# Side-chain replacements in a minibinder for an NTF2 family protein

The binder covered a surface of strands, a helix and nearby loops, where aromatic and other nonpolar side chains lay among polar and charged ones. This surface belonged to the target, a nuclear transport factor 2 (NTF2) family protein from Bacteroidota. All structures and binding effects here were predicted, and none was measured.

Target sequence: MARSRKWVLALALLPFLWVSCTSSMNKNKIKNNQIMEVSQQEKQGILHAIDLYVEGGRKASGRIAAEAFSPTATMSWTEDGKLKSVPIQALFDGFDTWQPMEASYELTTLDVAEDVAIVRIESQFGPSKFADMFTLVKDGDLWKIVSKVYHVKK

Starting binder, 70 residues: DQELRNLLENVKKLLRAAKNPKAKALLEYFLPIMRHQFEQLKKEAKDKELIKEFEEYYKKAKAAYDRLSQ

A model of the two together, with the target as the first chain:
Amino acid sequence: MARSRKWVLALALLPFLWVSCTSSMNKNKIKNNQIMEVSQQEKQGILHAIDLYVEGGRKASGRIAAEAFSPTATMSWTEDGKLKSVPIQALFDGFDTWQPMEASYELTTLDVAEDVAIVRIESQFGPSKFADMFTLVKDGDLWKIVSKVYHVKK
Amino acid sequence: DQELRNLLENVKKLLRAAKNPKAKALLEYFLPIMRHQFEQLKKEAKDKELIKEFEEYYKKAKAAYDRLSQ
């Protein structure tokens, strides 16, 4: 009886230890893969908003650009050393009056913290080049730009 | 010079939009950008009449913006 109980306890501990060890290793690997996949998905969602902004300019479509922004978003810049700021609707109205143009960008910084993000790009719209910075918030399943600041490069 | 003709068309559209006081933000944002694009395009432009015509319409659009700004 004592020998039989000792043997049963030893058998139960061995499978438990093996399952616990392999489960811990597998959990860490799966957790790391899931973290990387979520980060890539969030970065792609953030860049999708930037892509919509640039496509809006390329196609001269305020409707396309509006998909990228919160309706309460703002644009701000410095003009002759003074702060200027307008509601984002000015961008949409402007694209609607513009003509299609070549447009492109290069990502320089993307940082995400849960459901908020910042993006910096170098962009070109026709003959003009810009340094742009964006702040974004995740709104449901979609990332929205809530602020754009920019500098027109010489 | 097609890009400069396009830009001239765009400044004419902004001037027409300036009839609506709600266009103040639009002009505030886009007039400096149009000016910058004009200065870039002007470097290679051959058509002096386009340059002159853009300057005239830009001045009108700027004046309209100034009136909207008080």
């Amino acid at each position: 009886m004592a020998r039989s109980r000792k043997w049963v306890l030893a058998l139960a501990l061995l499978p438990f230890l093996w399952v616990s060890c392999t489960s811990s290793m597998n959990k860490n690997k799966i957790k790391n893969n899931q973290i990387m996949e979520v980060s890539q998905q969030e970065k792609q969602g953030i860049l999708h908003a930037i892509d919509l902004y640039v496509e809006g300019g390329r196609k001269a479509s305020g409707r396309i650009a509006a998909e990228a922004f919160s309706p309460t978003a703002t644009m701000s810049w410095t003009e002759d050393g003074k702060l200027k700021s307008v509601p984002i609707q000015a961008l949409f109205d402007g694209f609607d009056t513009w003509q299609p143009m070549e447009a492109s960008y290069e990502l320089t910084t993307l940082d995400v913290a849960e459901d908020v993000a910042i993006v910096r790009i170098e962009s070109q719209f026709g003959p003009s080049k810009f340094a742009d910075m964006f702040t974004l918030v995740k709104d449901g399943d979609l990332w929205k730009i809530v602020s754009k600041v920019y500098h027109v490069k010489k | 010079d097609q890009e400069l003709r396009n830009l001239l068309e765009n400044v004419k559209k902004l001037l027409r939009a300036a009839k609506n006081p709600k266009a103040k933000a639009l002009l505030e944002y886009f007039l400096p950008i149009m000016r910058h694009q004009f200065e870039q395009l002007k470097k290679e432009a051959k058509d002096k009449e386009l340059i002159k015509e853009f300057e005239e319409y830009y001045k009108k659009a700027k004046a309209a913006y100034d009136r909207l700004s008080q």

The binder met the target through its first two helices. In each round, a script made one or more replacements in the baseline, meaning the best design up to that point.

## Round 1

Upon replacement of Y with F at position 29, the complex was predicted to form about as readily. Both rings reached from helix 2 to target M75, W77, A90, L91 and Y150, so the hydroxyl appeared dispensable in this largely nonpolar pocket. The baseline kept Y29.

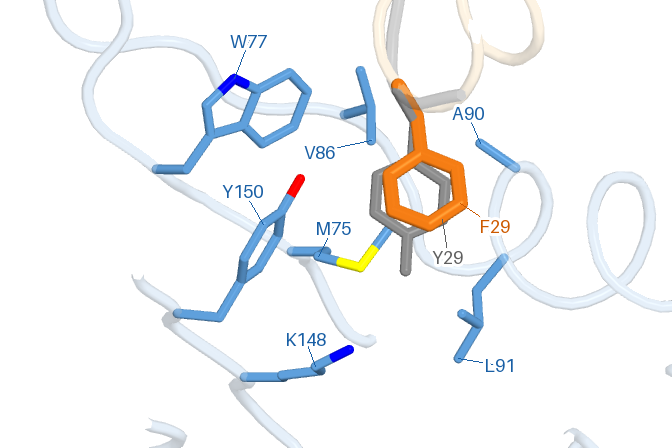
Y to F at position 29 near target M75, W77 and Y150, with the old side chain gray, the new one orange and target residues blue. Here and below, any dashes link polar atoms that lie close in one sampled model; only those that persist from model to model count as bonds in the text.

## Round 2

Evaluated L to E at position 41. Predicted binding matched the baseline, which stayed in place. Either side chain rested against target P127 from helix 2, and binder N10 gained a hydrogen bond to target Q99. The methylene groups of E may have stood in for L.

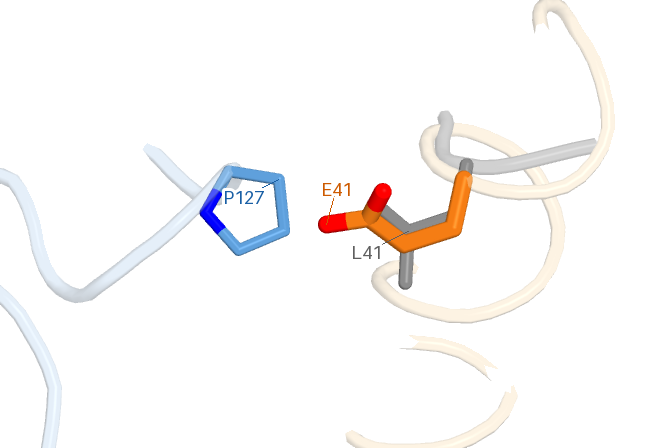
L to E at position 41, beside target P127.

## Round 3

The variant with L to S at position 26, E to G at 28, P to E at 32 and M to V at 34 was predicted to bind far worse and was dropped.

In the baseline's helix 2, L26 touched target D93, P32 grazed target E79, and M34 lay against target W98. Binder E28 contacted target W77 and V86 and formed a salt bridge with K84. The variant could not be placed reliably, so its contacts were unknown. Lost packing and a helix loosened by glycine were plausible causes, but no single replacement could be blamed.

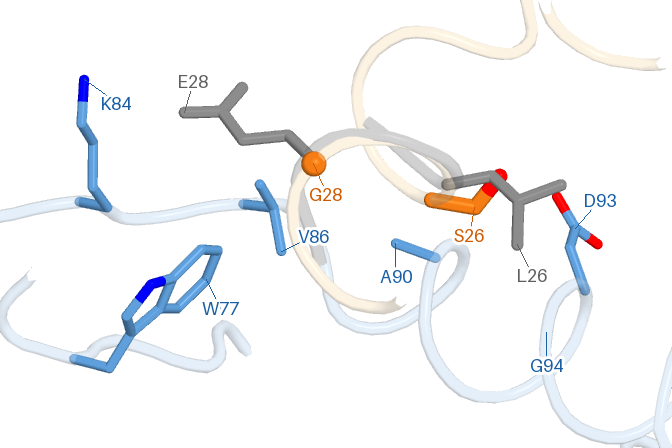
E to G at position 28 and L to S at position 26, with target W77, K84, V86 and D93.

## Round 4

Scored L to Y at position 26. Verdict: a predicted loss, so L26 stayed. Where L had touched only target D93, Y also reached G94 and T97 and hydrogen-bonded to the latter. The added contacts did not explain the loss, though a bulky ring may have fitted poorly against the target helix.

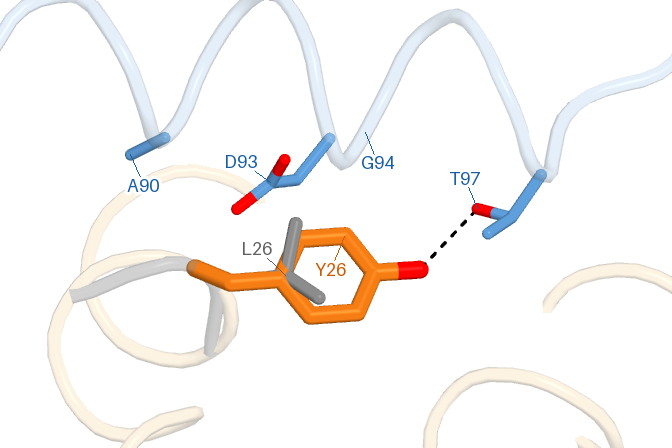
L to Y at position 26, with target D93, G94 and T97.

## Round 5

Upon replacement of Q with M at position 37, the modelled complex formed more readily, and this became the baseline. On helix 2, Q had touched target P127 and hydrogen-bonded to the backbone of F125. M gave up that bond but nestled among target W98, F125, P127 and S128. A flexible, nonpolar chain apparently suited this aromatic patch better than an amide.

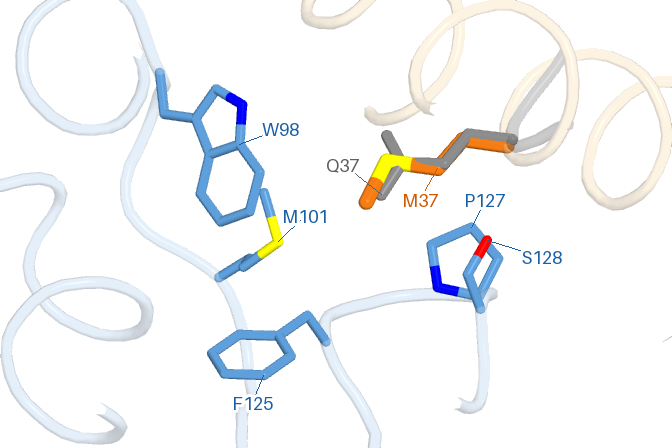
Q to M at position 37, with target W98, F125, P127 and S128.

## Round 6

Evaluated P to K at position 32. This binder was predicted to bind more weakly than the baseline and was set aside. K made fuller contact with target E79 than P had, but binder K13 lost its hydrogen bond to the target T97 backbone, and binder Y29 lost target A90. Proline may have shaped helix 2 in a way that mattered more than a complementary charge.

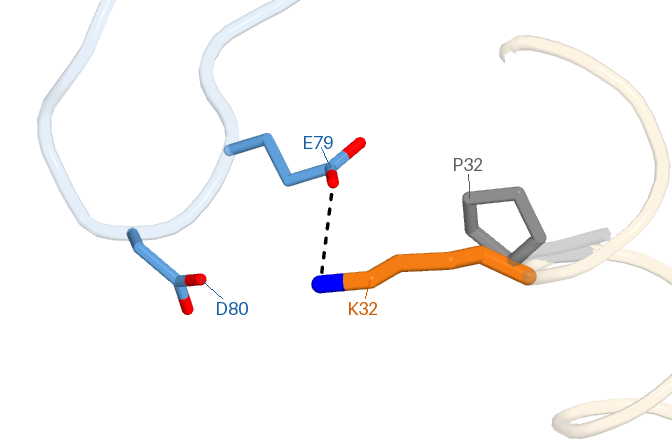
P to K at position 32, with target E79 and D80.

## Round 7

The variant with M to L at position 37 had far worse computed binding, so M37 was retained. L touched only target P127, abandoning W98, F125 and S128. Binder N6 and E28 also lost packing against target Q99 and K84, respectively, and binder H36 lost its hydrogen bond to target S128. The shorter, branched L probably lacked the reach and shape for this site.

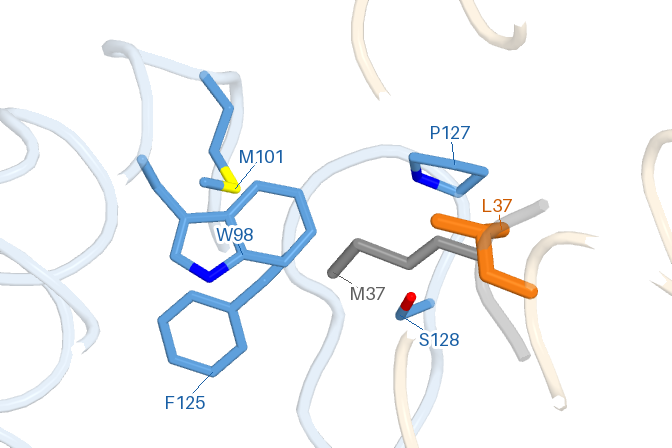
M to L at position 37, with target W98, F125, P127 and S128.

## Round 8

Scored Y to F at position 29, now alongside M37. Verdict: neutral for predicted binding, and not adopted. The ring kept the same target neighbors, while binder L14 picked up target T97. Again the hydroxyl seemed to add little.

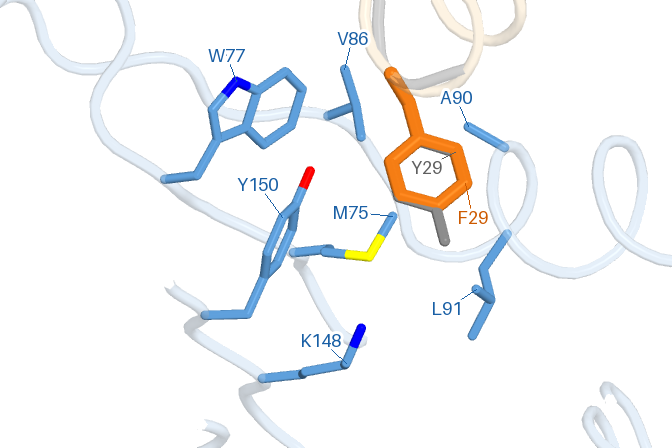
Y to F at position 29, with target M75, W77, A90, L91 and Y150.

## Round 9

Upon replacement of L with F at position 26, the complex was expected to form less readily, and the baseline stood. Like Y, F spread across target D93, G94 and T97. Binder I33 gained target Y150, while binder E28 lost packing against target K84. The two aromatic results suggested that the ring's bulk, rather than a hydroxyl, was the difficulty.

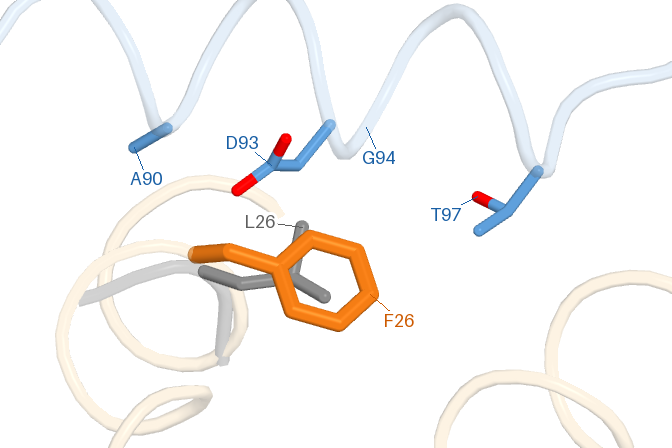
L to F at position 26, with target D93, G94 and T97.

## Round 10

Evaluated N to Y at position 6, F to Y at 30, H to W at 36 and Q to M at 40. Predicted binding was far weaker than the baseline's, and none was kept.

Binder position 6 still touched target Q99, position 30 still met G94 and W98, and position 40 stayed on P127. Binder H36 had hydrogen-bonded to target S128 and the K153 backbone, whereas W made neither bond and lay against V152 and K154. Binder M37 also lost target F125. A new hydrogen bond from binder N10 to target Q99 and contact between binder P32 and target E79 evidently did not compensate. The four effects could not be separated.

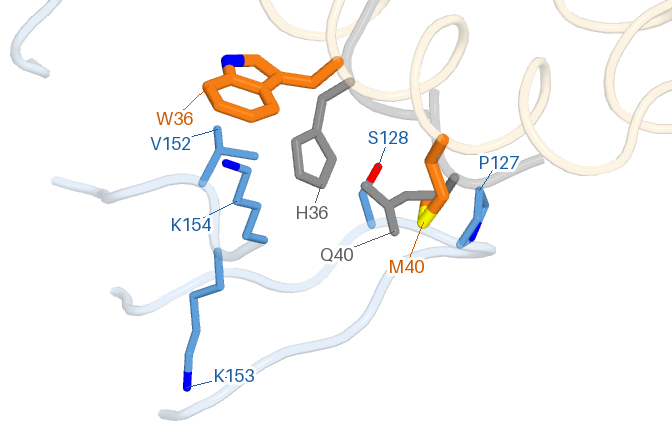
H to W at position 36 and Q to M at position 40, with target P127, S128, V152 and K154.

## Round 11

The variant with H to S at position 36 was predicted to bind about as well, and H36 remained. From helix 2, S kept the hydrogen bond to target S128 but lost the packing against S128 and V152 and the bond to the K153 backbone. A new hydrogen bond between the binder's M37 backbone and target S128 may have offset this.

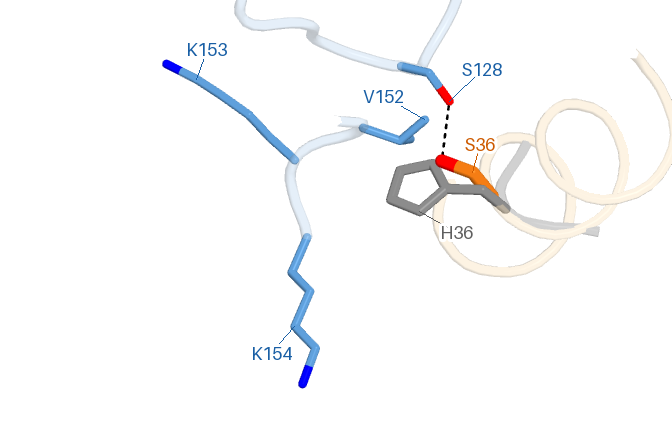
H to S at position 36, with target S128, V152 and K153.

## Round 12

Scored N to D at position 6. Verdict: neutral in the prediction, leaving the baseline unchanged. These similarly shaped residues both touched target Q99 from helix 1. Neither the added charge nor the loss of packing between binder E28 and target K84 carried an evident cost.

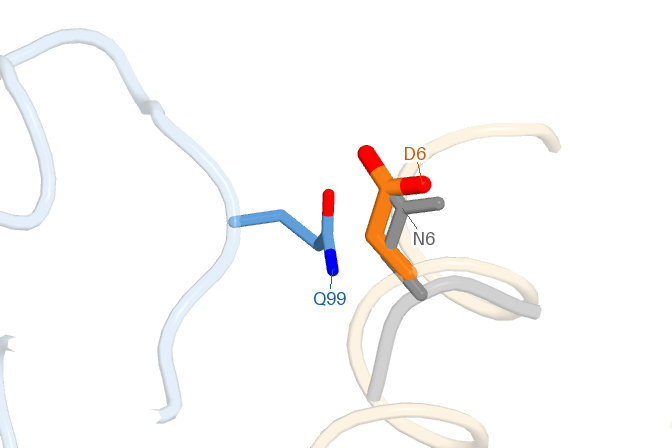
N to D at position 6, beside target Q99.

## Round 13

Upon replacement of F with I at position 30, the modelled complex formed about as readily, and F30 stayed. On helix 2, I kept target W98 but no longer reached G94. Binder I33 gained target Y150, and binder E28 lost target V86. An aromatic ring seemed unnecessary here.

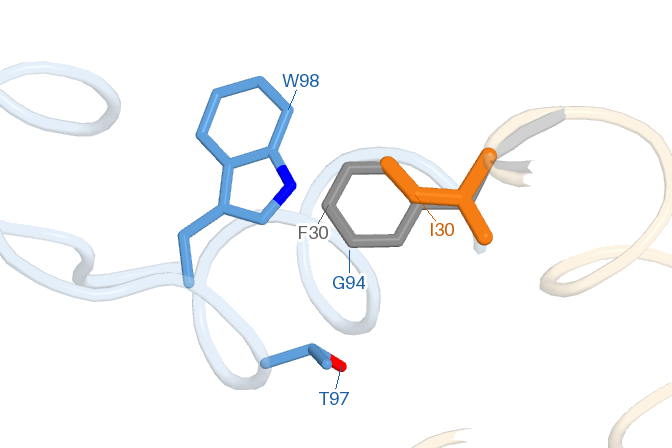
F to I at position 30, with target G94, T97 and W98.

## Round 14

Evaluated N to T at position 10. This binder was predicted to bind more strongly and became the baseline. On helix 1, N had leaned on target W98. T instead sat against target T97 and hydrogen-bonded to its backbone. Binder K13 gave up its own bond to that backbone, while binder L14 gained contact with T97. The short, hydroxyl-bearing side chain may have seated helix 1 more snugly.

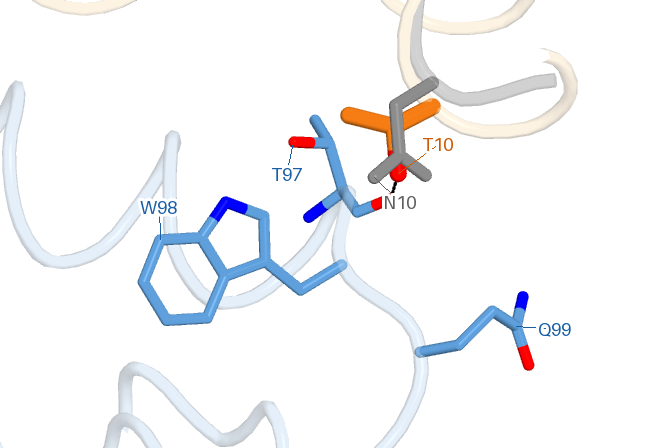
N to T at position 10, with target T97, W98 and Q99.

## Round 15

The variant with A to D at position 25, Y to F at 29, F to A at 30 and D to N at 47 was predicted to bind better. All four replacements entered the baseline.

On helix 2, D25 added target P87 to the V86 contact that A had made. Binder F29 kept its pocket neighbors except target W77, and binder A30 let go of target G94 and W98. Position 47, in a binder loop, made no lasting target contact in either form. Meanwhile, binder T10 gained target W98 and binder M37 gained target M101. Removing the ring at position 30 may have let these residues settle closer, but the gain could be credited only to the combination.

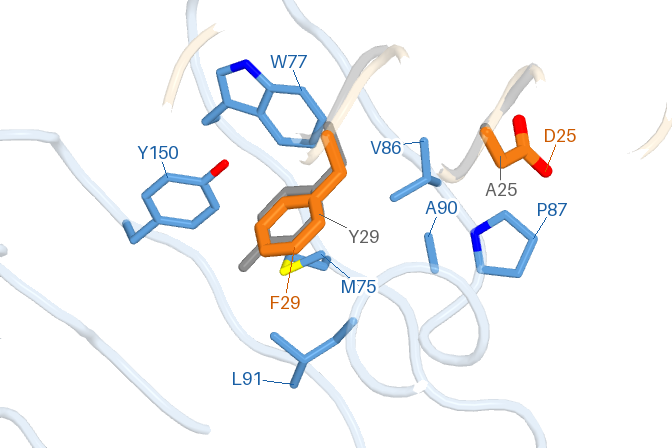
Y to F at position 29 and A to D at position 25, with target M75, V86, P87 and Y150.

## Round 16

Scored F to M at position 29. Verdict: neutral for computed binding, so F29 stayed. M kept target M75 and A90, gained W77, and lost L91 and Y150, while binder M37 lost target M101. The pocket seemed to accept a large nonpolar chain as well as a ring.

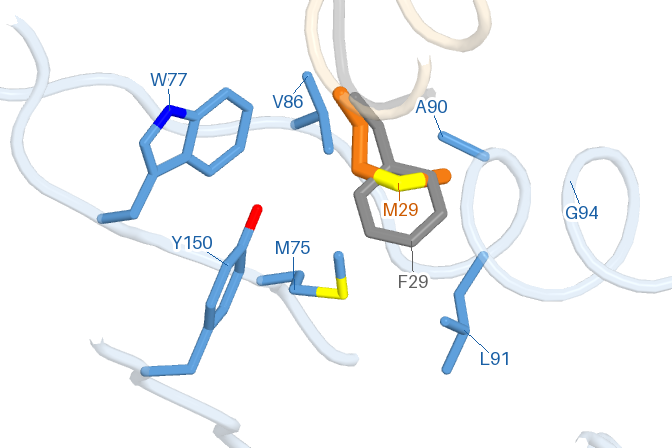
F to M at position 29, with target M75, W77, A90, L91 and Y150.

## Round 17

Upon the replacements K to N at position 13, L to D at 14, E to L at 28 and I to K at 33, the complex was predicted to form far less readily. The variant was discarded.

Binder K13 and L14 had both touched target T97, binder E28 had paired with target K84, and binder I33 had rested on target F130. No trustworthy arrangement emerged for the new complex. Charges at the formerly nonpolar positions 14 and 33 might have disrupted the fold or the interface, but neither was tested alone.

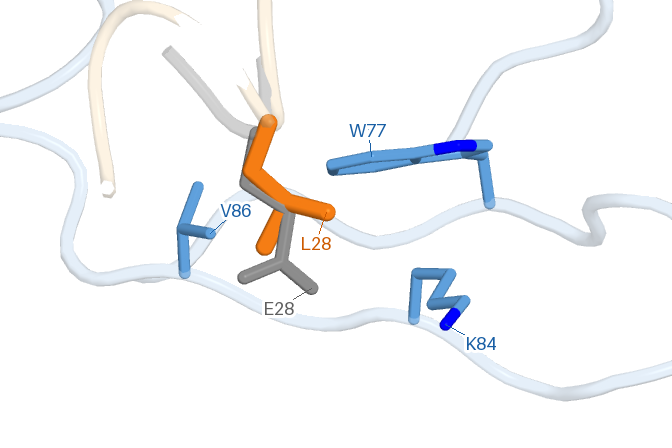
E to L at position 28, with target W77, K84 and V86.

## Round 18

Evaluated E to M at position 28. Predicted binding was about as strong as the baseline's, and E28 was kept. M lay against target W77, K84 and V86, as E had, but could not form the salt bridge. That bridge appeared dispensable when the packing was preserved.

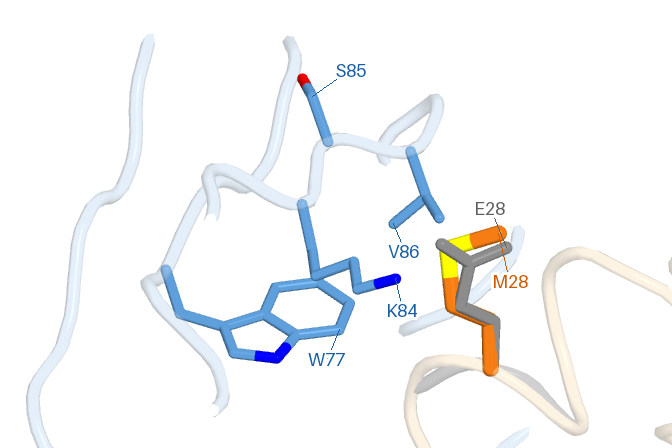
E to M at position 28, with target W77, K84 and V86.

## The resulting design

The best design came from round 15 and was predicted to bind far better than the start. It carried Q to M at position 37, N to T at 10, A to D at 25, Y to F at 29, F to A at 30 and D to N at 47. Its interface was modelled with confidence.

Final binder: DQELRNLLETVKKLLRAAKNPKAKDLLEFALPIMRHMFEQLKKEAKNKELIKEFEEYYKKAKAAYDRLSQ

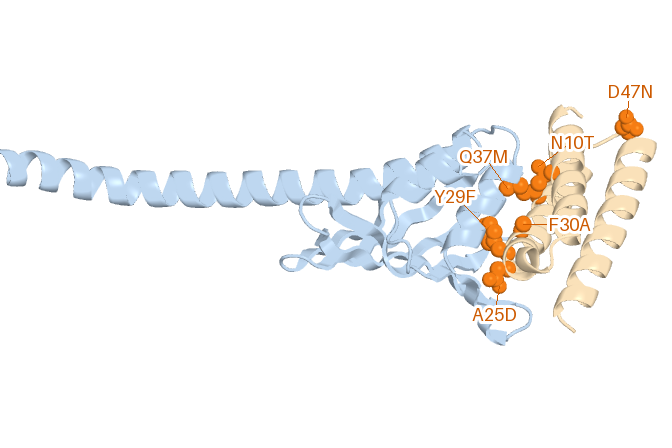
The whole final complex, with the target pale blue, the binder pale orange and side chains that differ from the start as orange spheres.

## What the target wanted from a binder

The predictions favored a largely nonpolar face on helix 2, supported by helix 1. The clearest preferences were for a long, unbranched M at binder position 37, against target W98, F125 and P127, and for T at position 10, hydrogen-bonded to the target T97 backbone. Position 29 suited a large hydrophobic side chain near target M75 and A90, with Y, F and M faring similarly.

Binder position 28 accepted E or M across target W77, K84 and V86, and position 36 accepted H or S, both hydrogen-bonded to target S128. Binder I33 and M34 covered target F130 and W98, though neither was changed alone. Position 30 needed no ring, and positions 6 and 41 tolerated acidic residues.

The predictions disfavored L at position 37, aromatic rings in place of L26, and K in place of P32. Combinations that shrank several helix 2 side chains, put charges at positions 14 and 33, or included W at 36 fared far worse, with the individual causes unresolved. Added contacts alone did not ensure better predicted binding.